Review of an antibody Fv designed against a Marinilabiliaceae phosphoribosylpyrophosphate synthetase

An arginine on a beta strand is the landmark of this site on phosphoribosylpyrophosphate synthetase from Marinilabiliaceae, with an acidic loop and a hydrophobic patch for neighbors. The binder is an antibody Fv of 228 residues. All structures and effects on binding described here come from computational prediction, not from laboratory measurement.

Target sequence, possibly a single domain of the protein: MDTLSEAINTLIKEGFDENFRATEECVEALSSKKKYAPDALTIVKSYRFEGPTDPADEMVCFAIKANDGIKGTLVMSFNSEHSQAIETIQKIPGRI

Starting design: VH: QVQLKESGPGLVAPSQSLSITCTVSGFSLTSYRVNWIRQPPGKGLEWLGMIGKGGGTLYNSALKSRLSITKDNSKSQVFLKMNSLQTDDTARYYCARAEKLEFQQSALFYWGQGTLVTVSA VL: DIQMTQTTSSLSASLGDRVTISCRASHDVYNLLNWYQQKPDGTLKLLIYYADELNSGVPSRFSGSGSGTDYSLTISNLEQEDVATYFCQQELILPFTFGGGTKLEIK

Structure prediction before any mutation:
Amino acid sequence: MDTLSEAINTLIKEGFDENFRATEECVEALSSKKKYAPDALTIVKSYRFEGPTDPADEMVCFAIKANDGIKGTLVMSFNSEHSQAIETIQKIPGRI
Amino acid sequence: QVQLKESGPGLVAPSQSLSITCTVSGFSLTSYRVNWIRQPPGKGLEWLGMIGKGGGTLYNSALKSRLSITKDNSKSQVFLKMNSLQTDDTARYYCARAEKLEFQQSALFYWGQGTLVTVSA
Amino acid sequence: DIQMTQTTSSLSASLGDRVTISCRASHDVYNLLNWYQQKPDGTLKLLIYYADELNSGVPSRFSGSGSGTDYSLTISNLEQEDVATYFCQQELILPFTFGGGTKLEIK
Repeated sequence: MDTLSEAINTLIKEGFDENFRATEECVEALSSKKKYAPDALTIVKSYRFEGPTDPADEMVCFAIKANDGIKGTLVMSFNSEHSQAIETIQKIPGRI
Repeated sequence: QVQLKESGPGLVAPSQSLSITCTVSGFSLTSYRVNWIRQPPGKGLEWLGMIGKGGGTLYNSALKSRLSITKDNSKSQVFLKMNSLQTDDTARYYCARAEKLEFQQSALFYWGQGTLVTVSA
Repeated sequence: DIQMTQTTSSLSASLGDRVTISCRASHDVYNLLNWYQQKPDGTLKLLIYYADELNSGVPSRFSGSGSGTDYSLTISNLEQEDVATYFCQQELILPFTFGGGTKLEIK
């Protein structure tokens, strides 16, 4: 009974239905095509998931709220190809 | 009833290899990953790596060239091997397992007692 | 790597005291922060996960708080059995890293 899909479905029911992607330069909303500076976003929840077989498939799902009211999720993999996206994600403030 | 127990050599000479066995009970190695952690005397904890349900591994990059984690699911055993030991590899070695919680899957809920390994000439 | 810092390495307090142990991360860890207790015999036990969630079987006098880069473990009404070393640990980014520990003693 896993876990990432269940968390995403729960977050969609809570209004987090946008999909965010971090690039080296910004965070992009994939549906609206809007681009956000990291400080225009807040990570309000974080969920860790193990992959189905390998530790390299491990992921973190962030629930994100933008300052314009848009809510969505961003999935971070521990895969090495995500290292630059990680630096951008680390600029996003957590909730206080 | 979840239990993990480490068994190791106690004393090892420098440049030799370390082998430690983690024997688990109360759960299947096909359903849970196992982590390895060490603690040098009087110092903090260092995560070494983990082995997943399917046998894939991930290592602390600082030690990756010297580490090997394997397992035997049928024997409920996980094996840590470390090559080219130095005196600063002296530590208590632990195996540990997380719990499957909806929001937290990597916190180490279950720990073995740890086994002391001394690397000395 | 995310560096975890516990600047207080040793702390003395009296029975019944309220004790706060601090932990700072080099980067925001978004509450993916755990607290462990190590008894003098070396046995380790998870106290708090996700910054403030109490593990089953842990006394309610233990609590976690904080956000961002700054986290705390609080022990209210200190008891003799609380003599231990306390470690924070981040689980946002591999390798998982621990604070240096805070050794708690009863004076």

Binder residues are marked HC for the heavy chain or LC for the light chain, and unmarked residues belong to the target. Numbering is sequential along each chain and follows no antibody scheme.

In the starting model, target Arg48 is met by HC Ser106, LC Glu91, LC Leu92 and LC Phe96. The heavy chain covers the acidic loop from Glu50 to Glu58, while LC Tyr30 lies against Ile43, Phe62 and Gly94. Each variant is made from, and compared with, the best design so far, called the incumbent.

The binder bearing HC p.Gly52Leu is predicted to underperform the incumbent. The glycine, in CDR-H2, just grazes Thr53 and Pro55, and with leucine the complex cannot be placed reliably. There may be too little room for a branched side chain so close to the acidic loop.

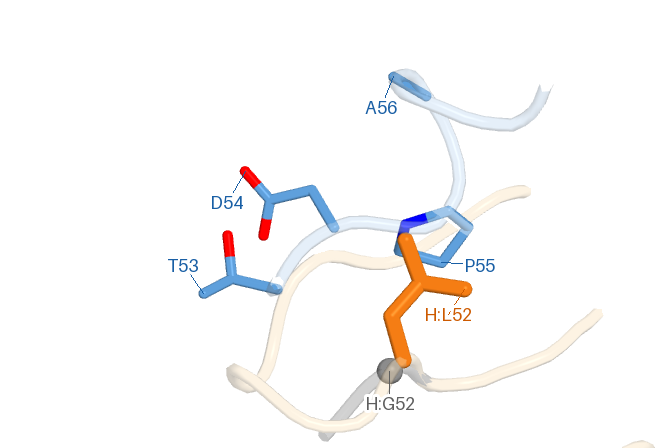
HC p.Gly52Leu overlaid on the incumbent's pose, with the old side chain gray, the new one orange and target Thr53, Asp54, Pro55 and Ala56 blue. Dashes in these pictures mark polar contacts in a single prediction; the description keeps to bonds found in a majority of the models.

HC p.Phe103Asn/LC p.Glu91Asp likely disfavors complex formation. In the incumbent, the CDR-H3 phenylalanine rests on Tyr47, and the CDR-L3 glutamate lies against Arg48 and hydrogen bonds to it through its backbone. The variant has no dependable pose. Both new side chains are smaller and could give up packing, but their effects cannot be separated.

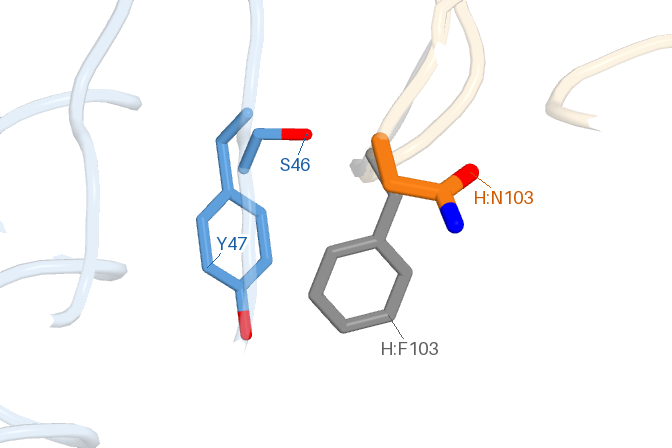
HC p.Phe103Asn with target Ser46 and Tyr47.

The binder bearing HC p.Arg33Ser/HC p.Gln104Gly is modelled to engage the target more tightly than the incumbent does, and both mutations are carried forward. In CDR-H1, the arginine's packing and salt bridges with Glu50 and Glu58 give way to a serine hydrogen bond to Glu50. In CDR-H3, the glutamine had no stable contact, whereas the glycine brushes Arg48 and Phe49, and neighboring HC Phe103 gains packing on Thr10. Smaller residues may let the loops settle better, though neither mutation can be credited alone. The salt bridges appear dispensable, even opposite an acidic loop.

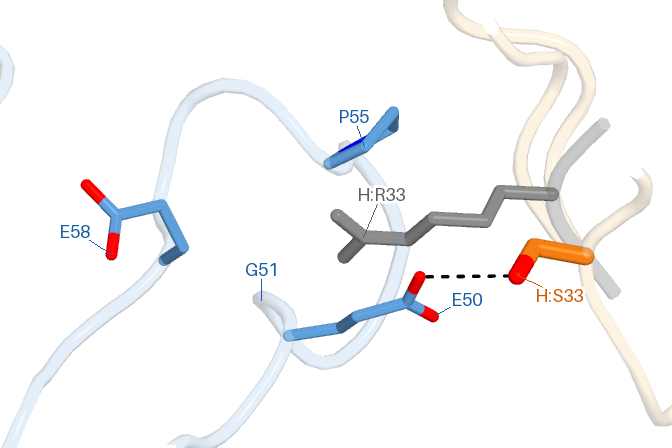
HC p.Arg33Ser with target Glu50, Gly51, Pro55 and Glu58.

The complex formed by the target and the binder bearing LC p.Ile93Met/LC p.Leu94His is likely tighter than with the incumbent, and this variant takes its place. Both positions lie in CDR-L3. Methionine sits against Phe78, as isoleucine did. The leucine, which by this stage rests on Asn79, is replaced by a histidine that both packs against Glu58 and hydrogen bonds to it. A polar partner for the carboxylate that HC Arg33 once served is a plausible source of the gain, although methionine may contribute.

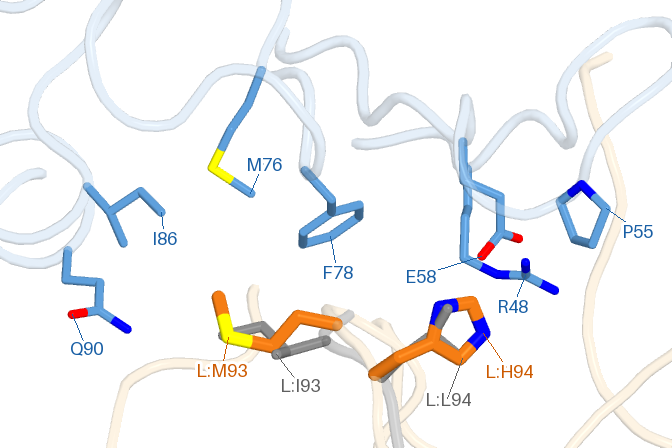
LC p.Ile93Met/LC p.Leu94His with target residues including Glu58, Met76 and Phe78.

The thing to know about HC p.Ser33Arg/LC p.Tyr30Ile is that it greatly weakens the predicted interaction. Besides packing on Ile43, Phe62 and Gly94, the CDR-L1 tyrosine hydrogen bonds through its hydroxyl to the backbone of Ile89, Gln90 and Ile92, and through its own backbone to Ser46. Isoleucine has neither ring nor hydroxyl, and no convincing pose emerges. The arginine replaces the serine bonded to Glu50, but the starting design accommodated it, so suspicion falls mainly on the loss of tyrosine.

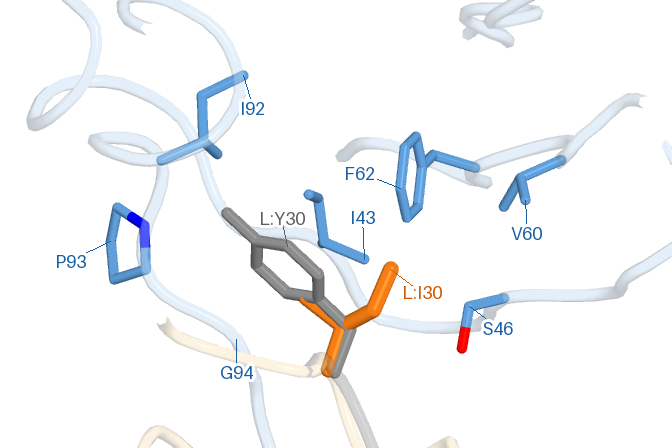
LC p.Tyr30Ile overlaid on the incumbent's pose, with target Ile43, Ser46, Phe62 and Gly94.

One would expect the HC p.Leu101Ala/LC p.Tyr30Gln variant to bind much more weakly than the incumbent. The CDR-H3 leucine has no lasting contact to lose, which again points toward the tyrosine. Glutamine can form hydrogen bonds, but probably lacks the reach and broad face needed to span the hydrophobic patch. The variant's placement is too uncertain to confirm this.

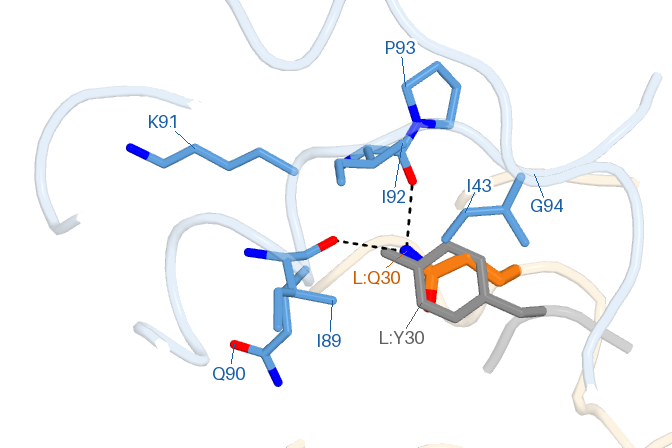
LC p.Tyr30Gln with target Ile43 and the stretch from Ile89 to Gly94.

The binder bearing HC p.Gly56Ser/LC p.Tyr30Gly falls far short of the incumbent in the prediction. HC Gly56 in CDR-H2 only skims Thr53, Asp54 and Pro55 in the incumbent, while removing the tyrosine side chain takes away extensive packing and the hydroxyl's bonds. No reliable complex results, and an added cost from the serine cannot be excluded.

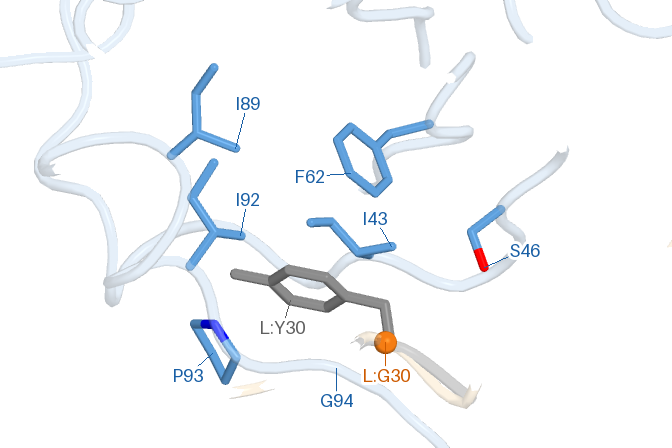
LC p.Tyr30Gly overlaid on the incumbent's pose, with target Ile43, Phe62, Ile89 and Ile92.

HC p.Gly52Gln/LC p.Phe96Ile likely disfavors complex formation strongly. Where glycine hardly touched the loop, glutamine hydrogen bonds to Glu58 and the backbone of Gly51 and Asp54, and packs against Pro52. However, HC Met50 loses its packing on Pro55, and HC Gly54 its backbone bond with Thr53. In CDR-L3, isoleucine fails to keep the phenylalanine's contact with Arg48. The new bonds seem unable to repay a disturbed CDR-H2, the loss of an aromatic face against the arginine, or both.

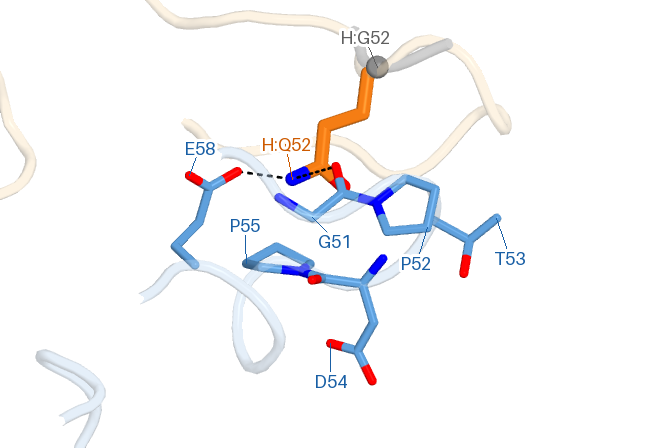
HC p.Gly52Gln with target Gly51 through Pro55 and Glu58.

The binder bearing LC p.Glu91Asp/LC p.Met93Asp is computed to engage the target far less tightly than the incumbent does. The contacts explain little of this. LC position 91 now only grazes Arg48 with either residue, LC position 93 still meets Phe78, and the visible loss is HC Gln105 packing on Glu50. Setting a carboxylate against a phenyl ring, on an already acidic target, may be costly. The aspartate at LC position 91 may also share the blame.

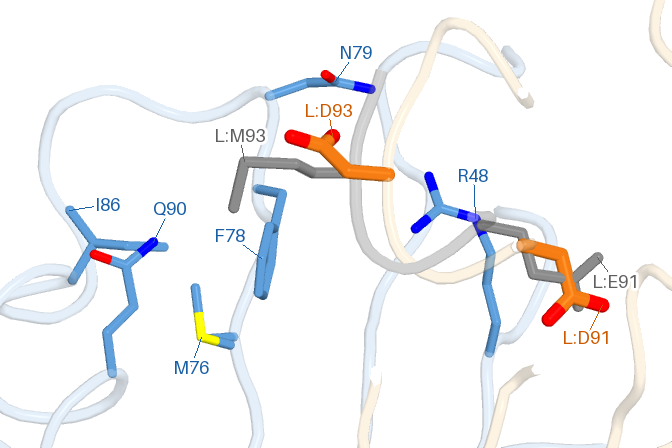
LC p.Glu91Asp/LC p.Met93Asp with target residues including Arg48, Met76 and Phe78.

The complex with the binder bearing LC p.Leu92Glu/LC p.His94Asp is likely much looser than with the incumbent. The leucine covers Phe62 and the histidine bonds to Glu58, whereas their replacements yield no trustworthy pose. Both changes look chemically unsuitable, since one would bury a charge on a hydrophobic surface and the other would bring two carboxylates together.

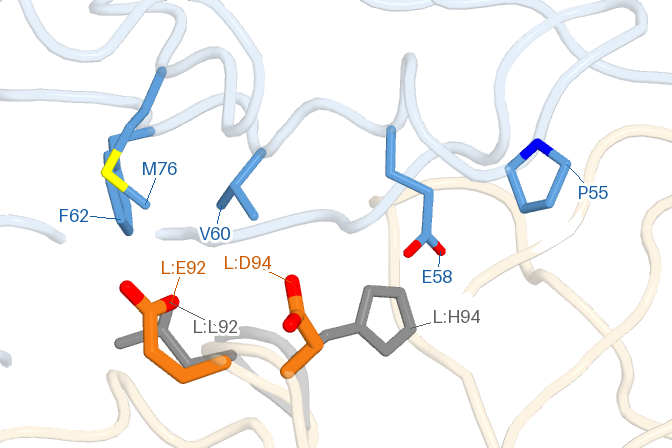
LC p.Leu92Glu/LC p.His94Asp overlaid on the incumbent's pose, with target Glu58, Val60, Phe62 and Met76.

The main point about HC p.Gly55Asn/LC p.Tyr30Arg is that it sharply weakens the modelled interaction. The CDR-H2 glycine makes only marginal contact with Thr53, so the tyrosine is the likelier loss. Arginine is long, but would bring a charge to Ile43 and Phe62 in place of an aromatic ring. With no settled pose for the variant, this remains an inference.

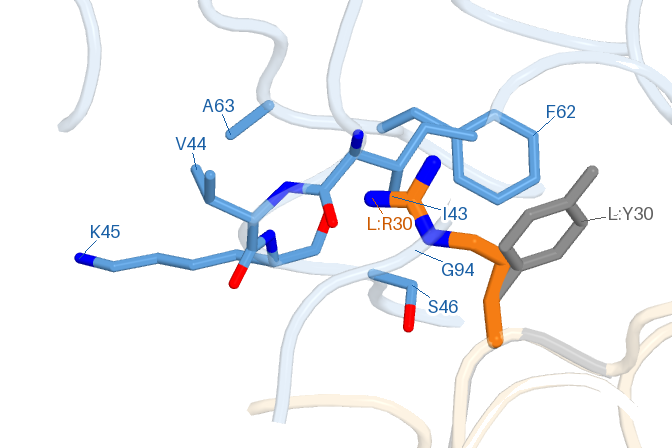
LC p.Tyr30Arg overlaid on the incumbent's pose, with target Ile43, Lys45, Ser46 and Phe62.

One would expect HC p.Ser33Ala/LC p.Leu92Trp to make binding far weaker than the incumbent's. Alanine cannot keep the serine's hydrogen bond to Glu50, and tryptophan may be too bulky for the space leucine fills against Phe62. The complex is not confidently placed, and either mutation could be responsible.

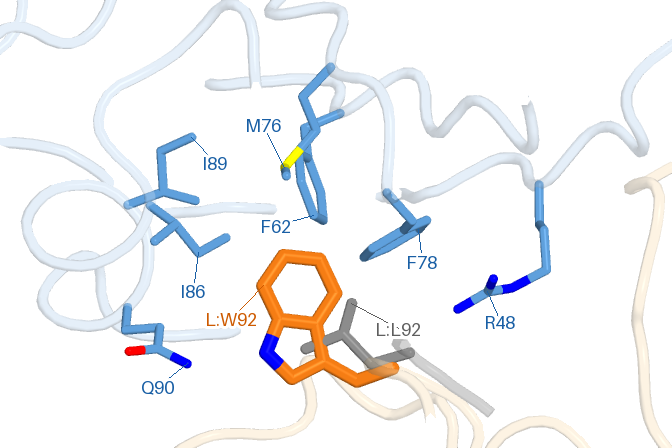
LC p.Leu92Trp with target residues including Arg48, Phe62, Met76 and Phe78.

The binder bearing LC p.Tyr30Val is predicted to underperform the incumbent by a wide margin. Valine still touches Ile43 and Phe62, but the Gly94 contact and the hydrogen bonds to Ser46, Ile89, Gln90 and Ile92 disappear, as does the bond between HC Gly54 and Thr53. New contacts from LC Asp28 to Gln90 and from LC Tyr50 to Lys45 do not compensate. This single mutation isolates the tyrosine's importance and suggests that a small hydrophobic residue cannot do its job.

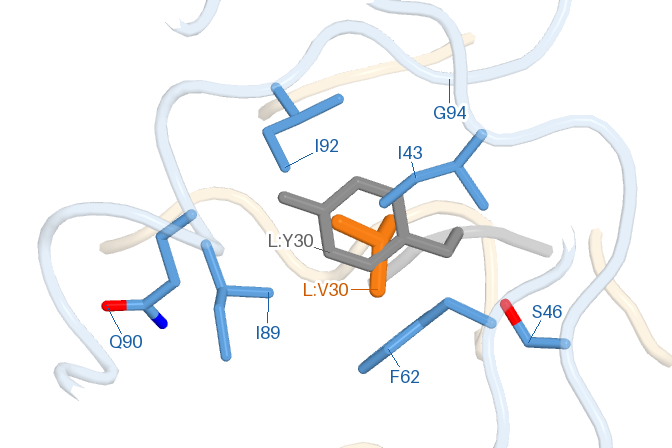
LC p.Tyr30Val with target residues including Ile43, Phe62, Ile89 and Ile92.

LC p.Leu32Glu likely works heavily against complex formation. This CDR-L1 leucine lies against Ser46, on the strand that carries Arg48, and glutamate leaves the binding mode unresolved. Despite the nearby arginine, stripping water from a carboxylate here probably costs more than it returns.

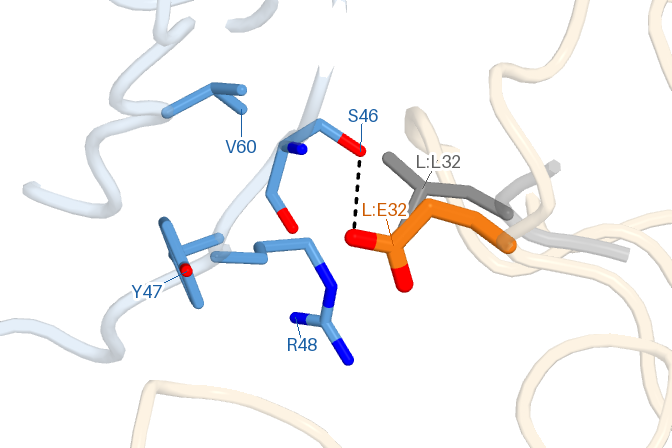
LC p.Leu32Glu with target Ser46, Tyr47, Arg48 and Val60.

The binder bearing HC p.Gly54Ser is expected to engage the target about as tightly as the incumbent does, and the mutation is not kept. In CDR-H2, a backbone hydrogen bond with Thr53 is exchanged for packing on the same residue. Elsewhere, HC Glu102 and HC Gly104 gain backbone bonds with Met1, and HC Phe103 packs against it. Additional contacts thus need not improve a prediction.

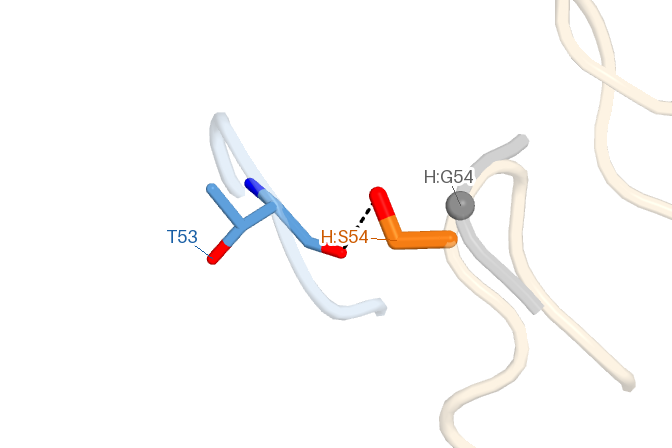
HC p.Gly54Ser with target Thr53.

The complex with the binder bearing LC p.Leu32Ser/LC p.His94Lys is likely looser than with the incumbent. Serine hydrogen bonds to Ser46 where leucine packed. Lysine forms a salt bridge with Glu58 in place of the histidine's contacts, but also brings its positive charge close to Arg48. LC Tyr50 gains packing on Lys45, while the bonds from LC Tyr30 to Ser46 and HC Gly54 to Thr53 are lost. Repulsion, lost packing or both may outweigh the salt bridge.

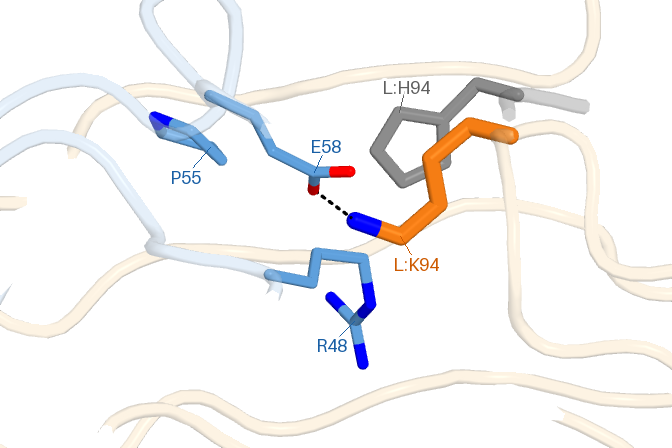
LC p.His94Lys with target Arg48, Pro55 and Glu58.

The thing to know about HC p.Leu101Ser is that it strengthens the predicted interaction, so it is carried forward. The leucine had no consistent partner, while the serine forms a backbone-to-backbone hydrogen bond with Met1. HC Phe103 gives up packing on Ala7, Thr10 and Tyr47 and pairs its backbone with that of Arg48, and LC Tyr50 gains packing on Ser46. Because the new bonds run through the main chain, the benefit probably comes from a rearranged CDR-H3 more than from a direct side-chain contact.

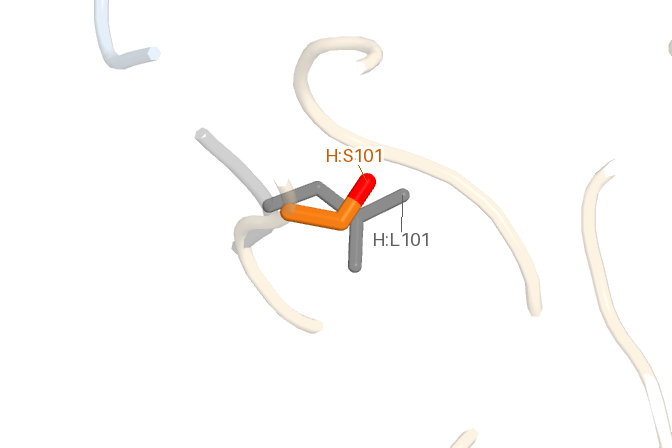
HC p.Leu101Ser, with no target residue near enough to be drawn.

That variant is the best design overall, and its predicted binding is far better than the starting design's, with a confidently modelled interface. It carries HC p.Arg33Ser/HC p.Leu101Ser/HC p.Gln104Gly/LC p.Ile93Met/LC p.Leu94His.

Final design: VH: QVQLKESGPGLVAPSQSLSITCTVSGFSLTSYSVNWIRQPPGKGLEWLGMIGKGGGTLYNSALKSRLSITKDNSKSQVFLKMNSLQTDDTARYYCARAEKSEFGQSALFYWGQGTLVTVSA VL: DIQMTQTTSSLSASLGDRVTISCRASHDVYNLLNWYQQKPDGTLKLLIYYADELNSGVPSRFSGSGSGTDYSLTISNLEQEDVATYFCQQELMHPFTFGGGTKLEIK

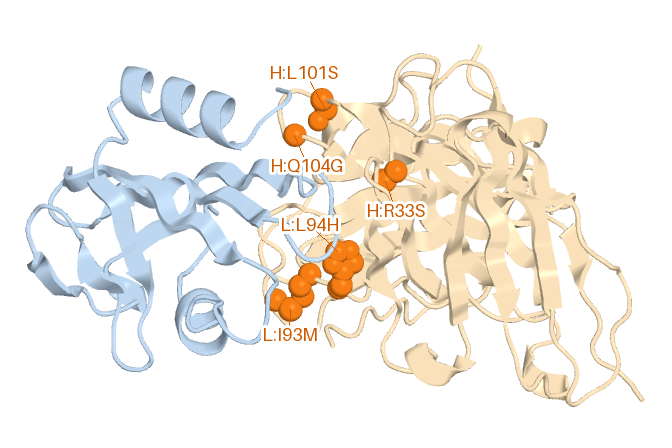
The whole final complex, with the target pale blue, the binder pale orange and the side chains that differ from the start as orange spheres.

Above all, the predictions favor tyrosine at LC position 30, with its ring on Ile43 and Phe62 and its hydroxyl reaching the backbone of Ile89 and Ile92. Every variant lacking it fares far worse. Around it they favor medium-sized hydrophobic side chains, namely LC Leu32 on Ser46, LC Leu92 on Phe62 and Met76, and LC Met93 on Phe78. The preferred design also sets aromatic LC Phe96 against Arg48 and gives Glu58 a polar partner, LC His94, that need not carry a charge. Among these light-chain positions, only 30 and 32 are tested singly, so the other preferences are less certain.

On the heavy chain, the predictions favor small residues facing the acidic loop, with HC Ser33 bonding to Glu50 and glycine kept at HC position 52, while HC Met50 and HC Leu58 cover Pro55. They also favor a CDR-H3 containing HC Ser101 and HC Gly104, in which HC Phe103 and HC Gln105 pair with the backbone of Arg48 and HC Lys100 forms a salt bridge with Asp2. They argue against acidic residues at LC positions 32 and 92 to 94, extra bulk at HC position 52 or LC position 92, and a lysine that approaches Arg48 in reaching Glu58.